Target, the inhibitor of the KinA sporulation pathway, a predicted exonuclease from Bacillales (possibly one domain of it): MTQLLIIDLESTCYEKTKQPPYFFSEIIEFGAVVFDVNTLKQVEGYQTFVRPTLFPQLSPFCKSLTTITQEQVETGKSIETAITELNELSRRTKSIFSSWGFYDQRQTMAVCRRFQLKYPFLPQHINLKQAHKEFYQLKRPLGMKQALQYLSLNLSGTHHRGIDDAKNIAKIANQMIEDGWDPLSSIHWVKDK

Starting design, a 63-residue minibinder: GMTPKETVAYLLGQYGINEVRKILKRALKKADSSSEKLRKNLKESLKYLKRVSPQVFRGQFEK

This is the structural model for those sequences.
Amino acid sequence: MTQLLIIDLESTCYEKTKQPPYFFSEIIEFGAVVFDVNTLKQVEGYQTFVRPTLFPQLSPFCKSLTTITQEQVETGKSIETAITELNELSRRTKSIFSSWGFYDQRQTMAVCRRFQLKYPFLPQHINLKQAHKEFYQLKRPLGMKQALQYLSLNLSGTHHRGIDDAKNIAKIANQMIEDGWDPLSSIHWVKDK
Amino acid sequence: GMTPKETVAYLLGQYGINEVRKILKRALKKADSSSEKLRKNLKESLKYLKRVSPQVFRGQFEK
Repeated sequence: MTQLLIIDLESTCYEKTKQPPYFFSEIIEFGAVVFDVNTLKQVEGYQTFVRPTLFPQLSPFCKSLTTITQEQVETGKSIETAITELNELSRRTKSIFSSWGFYDQRQTMAVCRRFQLKYPFLPQHINLKQAHKEFYQLKRPLGMKQALQYLSLNLSGTHHRGIDDAKNIAKIANQMIEDGWDPLSSIHWVKDK
Repeated sequence: GMTPKETVAYLLGQYGINEVRKILKRALKKADSSSEKLRKNLKESLKYLKRVSPQVFRGQFEK
């Protein structure tokens, strides 16, 4: 039974010219849905805010872009707890990590390397943005919102909130499978470097 | 010079947390006793590193 673990994450960010010295982004939200490829149903969800530690004060830019509040991140789970919970979800469902683009995979790998945490997912990854471009033979990849429009699907919920974005990405994956896409054809293997 | 926060952020941008801890401890051992400002900065950097670390590594800073 093939299941996709569709994840959208949010991270701390600054306008290019306003970054603190030696800034790096820290994950502040995970949104995930487990999507069953055979039944075309979203069968489980996961959402948590995550407390940033190196750069704990959210910039006004980050708050505006994500709608995430300072209180939400301050009461969020530690990154260690969030990674542990995602590992449990991934292993129990045997789901393949999937995201709209490569950023979510790279950011998760970076935080796990930084804090020597176990990478929580199976070694497979599906970049749904690239899969969508290739399956419909588009000239360039589309953002999630544009891809919904391309397929005449409505945007649900609040854009730039992880769980809502994950649900919308699942709607795109659903339509791609109905149109004949085989998710296994789009698997890339996460390199262990 | 860099503040303790800047030092930790710089190092964590390049190395994993265990390597950062070892780098700071080695630098503290090598610091000249007459360099009290440097020694204080390194001690505060280690303290800051512990504060921002996952719980599994916090015990290593008690040694």

The site on the target includes a loop carrying P21, Y22 and F24, a second loop from R51 to P56, a stretch from G76 to T81 that enters a helix, and a helix end, R113 to F115, followed by Q116 and L117. It offers aromatic and aliphatic surfaces alongside charged side chains and accessible backbone.

In the starting design, the binder's first helix lies against the two loops. Binder I17 and N18 open the second helix beside target R114 to Q116, and the third helix meets target T53, L54, E80 and F115. All structures and effects here come from computation, and none is measured in the laboratory. Mutations always refer to the binder, and each variant is compared with the parent sequence, the best design up to that point.

## Variant 1: I17T and F57Y

With I17T and F57Y, predicted affinity decreases sharply. In the parent sequence, binder I17 makes a backbone-to-backbone hydrogen bond with target R114 and rests against F115 and Q116, while binder F57, in the C-terminal loop, only grazes those last two residues. The variant has no reliable modelled pose, so its contacts are unknown.

Both mutations add a hydroxyl group, and threonine also offers less nonpolar surface than isoleucine. A poorer match to target F115 is plausible, but either mutation could be responsible. Neither is kept.

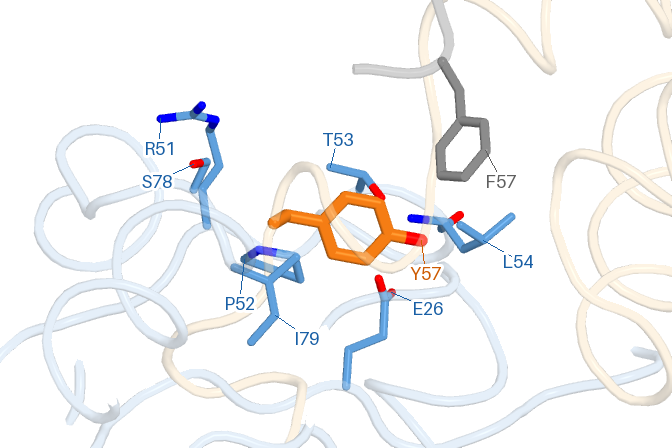
F57Y, with the variant laid onto the parent's pose near target R51, T53, L54 and I79; the old side chain is gray, the new one orange and the target's residues blue. Throughout, dashed lines are the polar contacts of just the one model drawn; some don't hold up in repeat predictions, and the text doesn't count them.

## Variant 2: M2I, G13F and G16R

The combination of M2I, G13F and G16R underperforms in silico by a wide margin. Before mutation, binder M2 lies against target Y22, G13 in the first helix skims F24, and G16 in the following loop skims R113 and R114. Afterward, the model cannot place the binder with confidence.

A phenylalanine may not fit where glycine sat, and an arginine beside two target arginines may be repelled. These remain untested explanations, and the parent sequence stays.

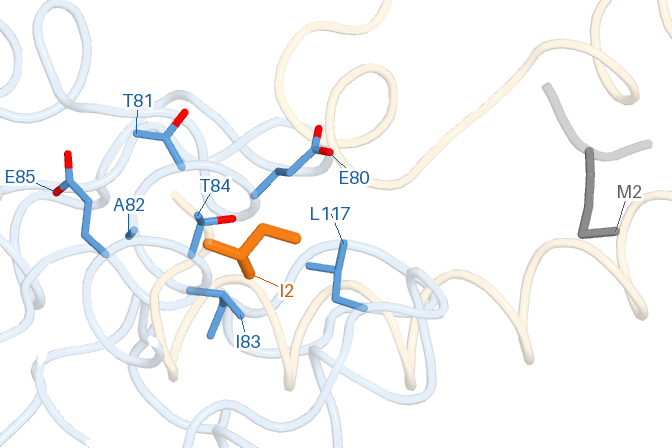
M2I, with the variant laid onto the parent's pose and target E80, T81, T84 and L117 among the residues drawn.

## Variant 3: G16P

G16P is predicted to stabilize the complex. Where glycine makes only marginal contact with target R113 and R114, proline packs against Q116.

Proline adds a compact nonpolar ring and restricts backbone rotation. Here it directly precedes the second helix, so it may also help hold binder I17 in position for its hydrogen bond to the target. As the only mutation, G16P accounts for the gain, and it enters the parent sequence.

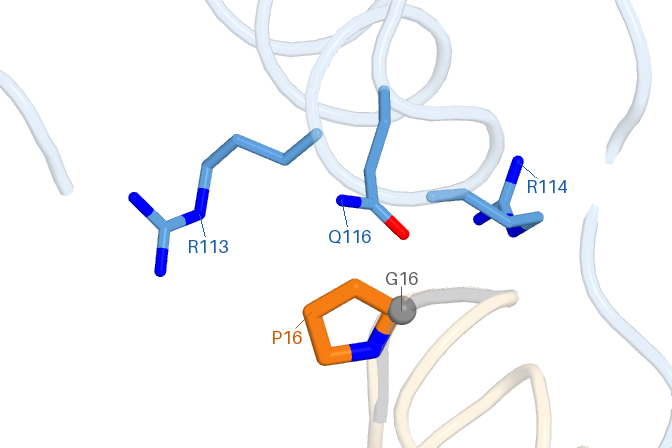
G16P beside target R113, R114 and Q116.

## Variant 4: Q55K

Q55K leaves predicted binding unchanged. Binder Q55, in the third helix, has a hydrogen bond to target E80 involving the backbone, whereas lysine only brushes that residue.

A positive charge near a glutamate might seem attractive, but no salt bridge appears in the model. Nearby opposite charges need a suitable geometry to pair. The mutation is set aside.

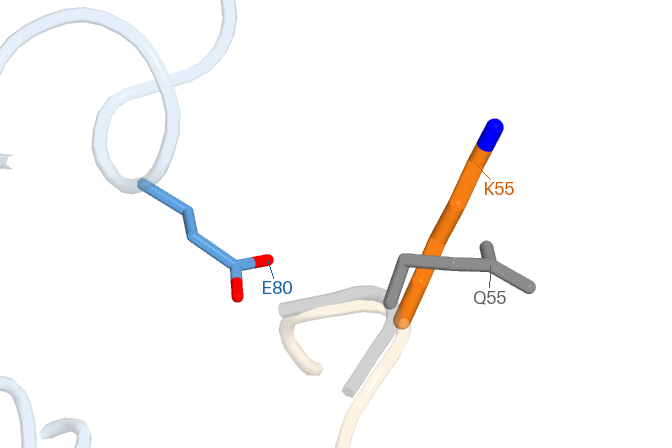
Q55K near target E80.

## Variant 5: Q55K, V56A and R58G

Together, Q55K, V56A and R58G have essentially no effect on predicted affinity. Binder position 55 again loses its hydrogen bond to target E80. Its neighbor, position 56, trades valine's packing against E80 for a backbone hydrogen bond to the same residue. Loop position 58 has no persistent target contact as arginine or glycine.

The hydrogen bond to E80 thus moves along the binder by one residue, which may explain the even result. The parent sequence is retained.

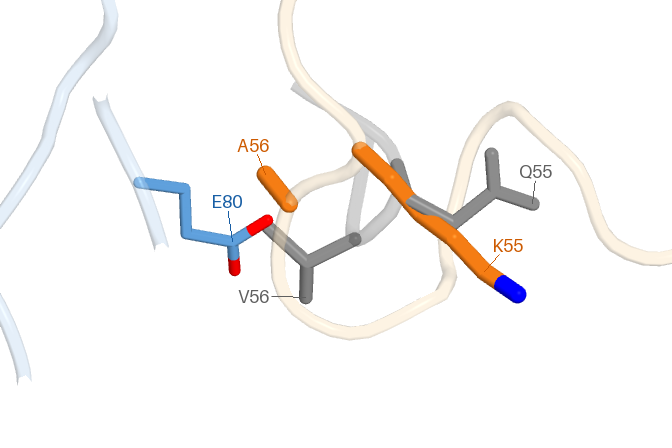
V56A and Q55K near target E80.

## Variant 6: A9E, Y10L and P16W

A binder carrying A9E, Y10L and P16W is far less likely to bind, by the model. In the parent sequence, binder A9 sits against target F55, Y10 against Y22 and P16 against Q116. No dependable pose emerges for the variant.

Glutamate brings a charge to an aromatic surface, leucine removes a ring, and tryptophan replaces a constrained loop residue with a bulky one. Any of these could matter, and all are discarded.

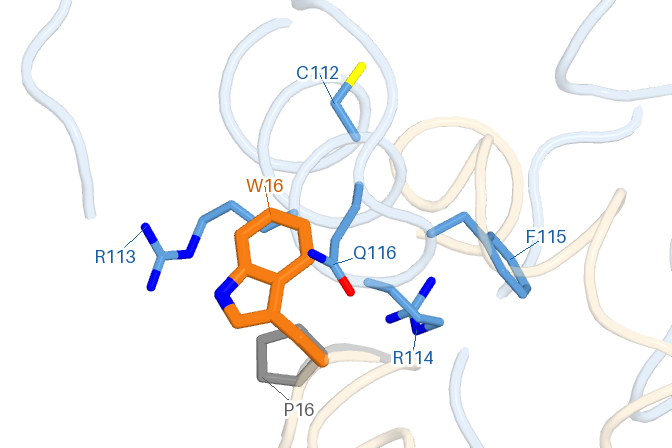
P16W, with the variant laid onto the parent's pose beside target R113, R114, F115 and Q116.

## Variant 7: A9G

Predicted binding is greatly reduced by A9G alone. The methyl group of binder A9, in the first helix, packs against target F55, and without it the model finds no convincing pose.

Glycine removes that nonpolar contact and also favors helix formation much less than alanine does. Either effect could explain why so small a change costs so much. The previous failure, which includes A9E, is consistent with a preference for alanine here, and A9 stays.

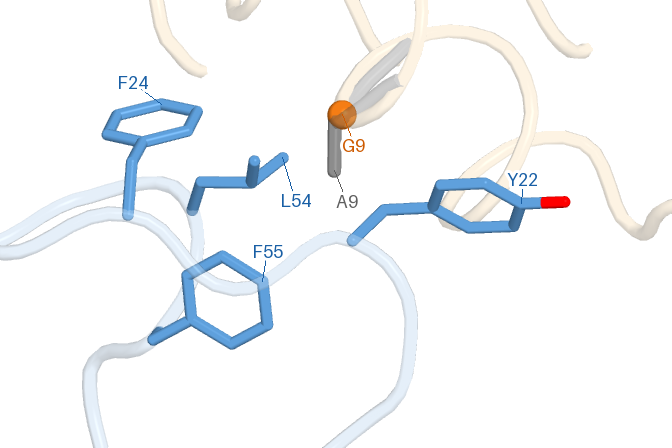
A9G facing target Y22, F24, L54 and F55.

## Variant 8: Y48L, Q55K and V56A

Predicted affinity increases with Y48L, Q55K and V56A. Binder Y48, in the third helix, hydrogen bonds to the backbone of target L54, while leucine makes a nonpolar contact with that residue instead. K55 retains the backbone hydrogen bond to target E80, and A56 touches E80 more lightly than valine does.

The first helix adjusts too. Binder K5 and V8 gain packing against target L54, and A9 against Y22, while L12 loses its contact with L54. The smaller leucine may let the helices settle around target L54. Since Q55K and V56A appear earlier without benefit, Y48L is the likeliest contributor, although it is not tested alone. All three are carried forward.

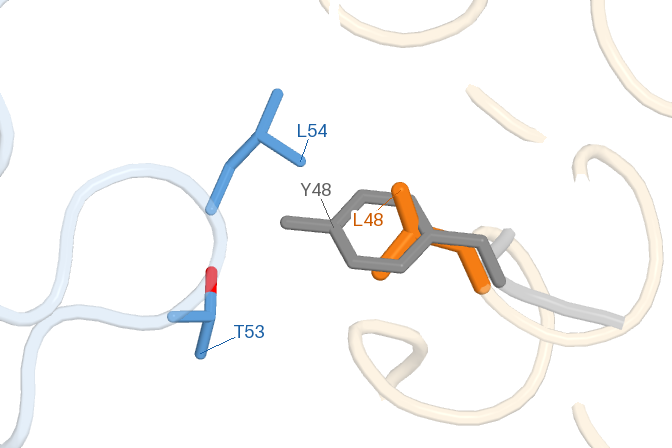
Y48L beside target T53 and L54.

## Variant 9: G1Q

G1Q is neutral in silico. Neither glycine nor glutamine at the binder's N-terminus makes lasting contact with the target, so the added polar side chain presumably faces solvent. The parent sequence keeps its glycine.

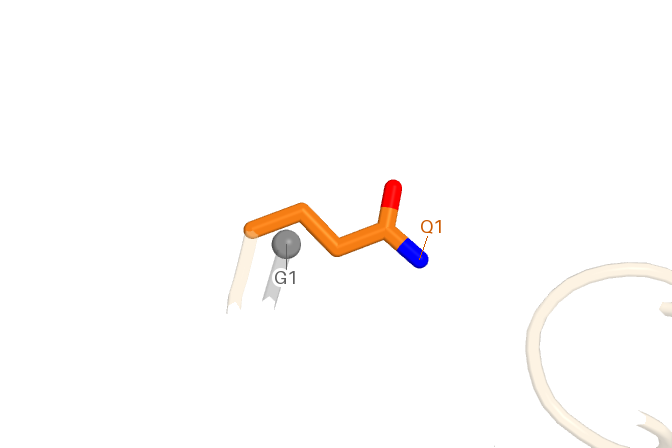
G1Q, with no target residue close enough to be drawn.

## Variant 10: Y10M

With Y10M, the binder is about as likely to bind as before, by the model. Both side chains pack against target Y22 from the first helix.

Methionine is flexible and sits well against aromatic rings, which suggests that this contact needs neither the ring nor the hydroxyl of tyrosine. With no advantage, the mutation is not adopted.

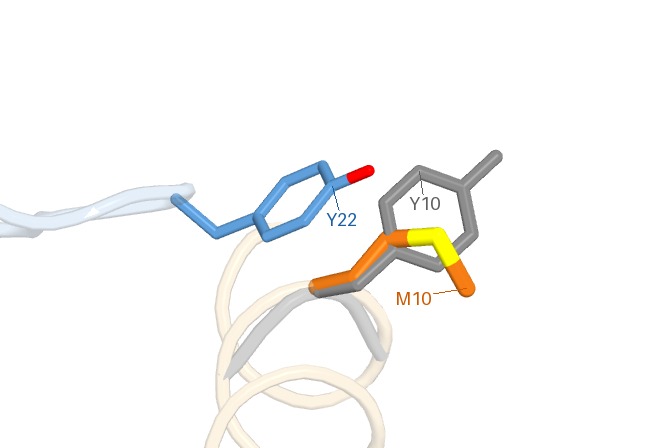
Y10M against target Y22.

## Variant 11: Y10M and Q14E

Predicted binding is also unchanged when Y10M is paired with Q14E. Methionine maintains the contact with target Y22. Binder position 14, late in the first helix, only grazes target R113 as either glutamine or glutamate.

As with Q55K, the complementary charge yields no modelled salt bridge. The parent sequence stands.

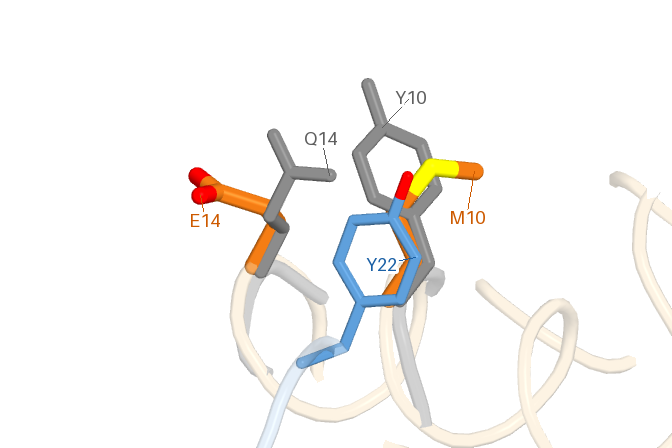
Y10M and Q14E, with target Y22 drawn.

## Variant 12: K5R, K22R and R58G

K5R, K22R and R58G are together predicted to destabilize the complex. Binder K5 packs against target L54 and F55, but arginine scarcely reaches them. Binder positions 22 and 58 have no stable target contact before or after. Elsewhere, binder N18 gains a hydrogen bond and packing with target Q116, I17 loses its contact with Q116, and K55 loses its hydrogen bond to E80.

Lysine's methylene chain can serve as a nonpolar surface, and arginine's broad charged end may fit this spot less well. K5R is therefore a suspect, though its effect is not isolated. None of the three is kept.

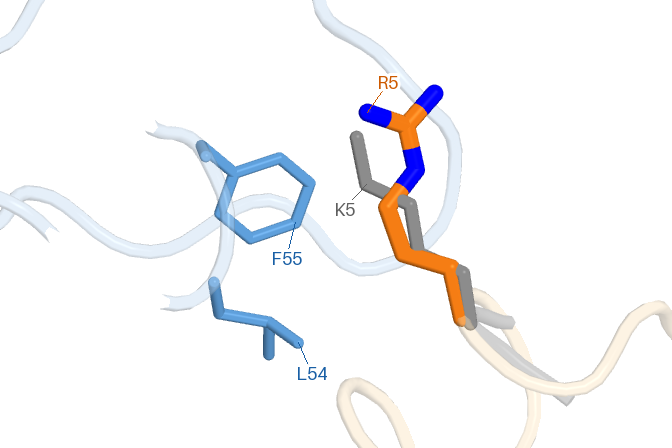
K5R beside target L54 and F55.

## Variant 13: Y10M, K25E and R58G

The variant with Y10M, K25E and R58G underperforms in silico. M10 still meets target Y22, and neither position 25, in the second helix, nor position 58 holds a steady target contact. Binder N18 again gains contacts with target Q116 as I17 loses its own. Binder V52 picks up target F115, while P54 loses both E80 and F115.

Contacts at the mutated positions do not explain the decline. Y10M is neutral alone, so an indirect effect of K25E or R58G is possible. The parent sequence is unchanged.

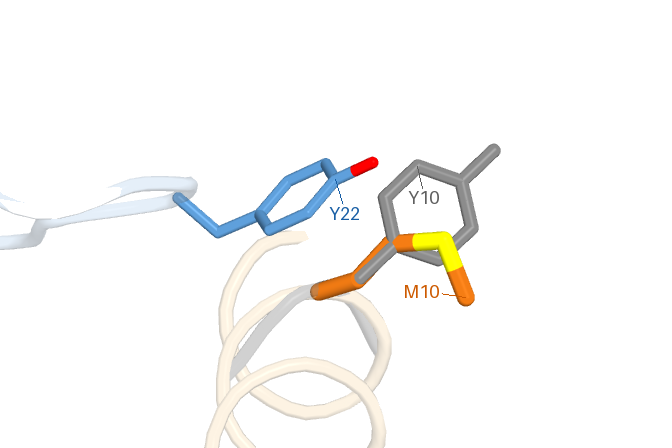
Y10M next to target Y22.

## Variant 14: P54A and K63Q

Predicted binding is improved by P54A and K63Q. Binder P54, in the third helix, packs against target E80, F115 and L117, whereas alanine only grazes R51. Terminal position 63 makes no consistent contact in either form.

Binder V52 gains packing against target F115, and N18 gains a hydrogen bond and packing with Q116. Lost are the backbone hydrogen bonds from binder L12 to target R114 and from K55 to E80, along with the contact between I17 and Q116.

The same gains occur in variant 13, so they cannot explain this result by themselves. Replacing proline may let the end of the helix rearrange, but the two mutations are not separated. Both join the parent sequence.

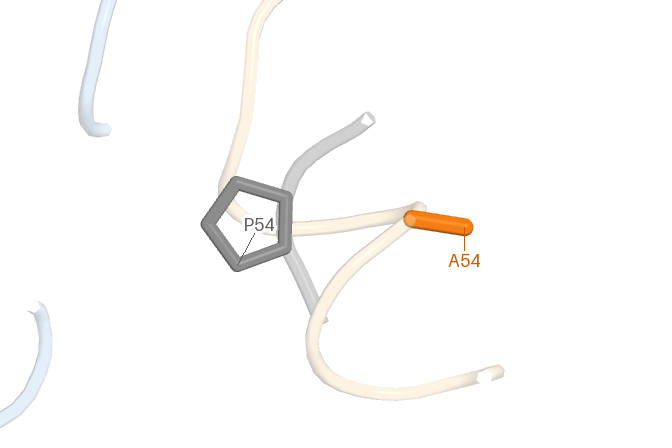
P54A, with the parent laid onto the variant's pose and no target residue close enough to be drawn.

## Variant 15: Y10F and P16D

Predicted affinity decreases steeply with Y10F and P16D. In the parent sequence, binder Y10 contacts target Y22, and P16 contacts R113 and Q116. Neither replacement holds a steady contact, and the pose shifts. Binder L12 also loses its packing against target R114, and N18 its hydrogen bonds to Q116.

Because methionine is tolerated at position 10, the missing hydroxyl is an unlikely explanation. The loss of proline is the stronger suspect, despite the nearby arginines that aspartate might have paired with. Neither mutation is retained.

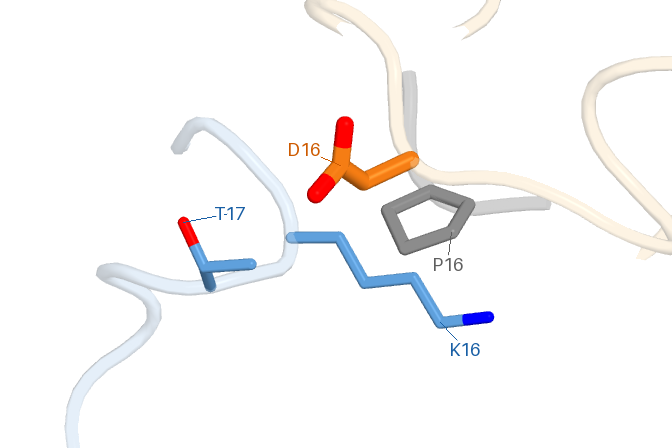
P16D, with the parent laid onto the variant's pose and target K16 and T17 drawn.

## What the target favors

The best design overall is variant 14: GMTPKETVAYLLGQYPINEVRKILKRALKKADSSSEKLRKNLKESLKLLKRVSAKAFRGQFEQ

It carries G16P, Y48L, P54A, Q55K, V56A and K63Q. It greatly outperforms the starting design in silico, and its interface is predicted with confidence.

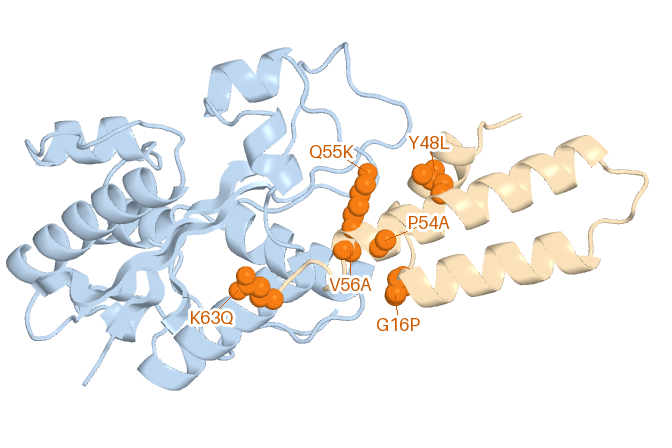
The final complex, with the target pale blue, the binder pale orange and the side chains that differ from the start as orange spheres.

The predictions favor close nonpolar packing against target Y22, F24, L54 and F55. The binder supplies it with alanine at 9, the lysine chain at 5, tyrosine or methionine at 10, and aliphatic side chains at 8, 12, 48 and 52.

At target R113 to Q116, they favor proline at binder position 16, followed by I17, which pairs with the R114 backbone and packs against F115, and N18, which hydrogen bonds to Q116. The final model also places binder F57 against target E80, F115 and L117, with backbone hydrogen bonds from A56 and R58 to E80. Binder E62 forms a salt bridge with target R51 and hydrogen bonds to S78 and T81, though its contribution is untested.

The clearest thing to avoid, by the model, is glycine at position 9. Bulky or charged residues at 16, threonine at 17 and arginine at 5 also warrant caution, although each appears only alongside other mutations. Simply placing an opposite charge near target E80 or R113 brings no predicted gain.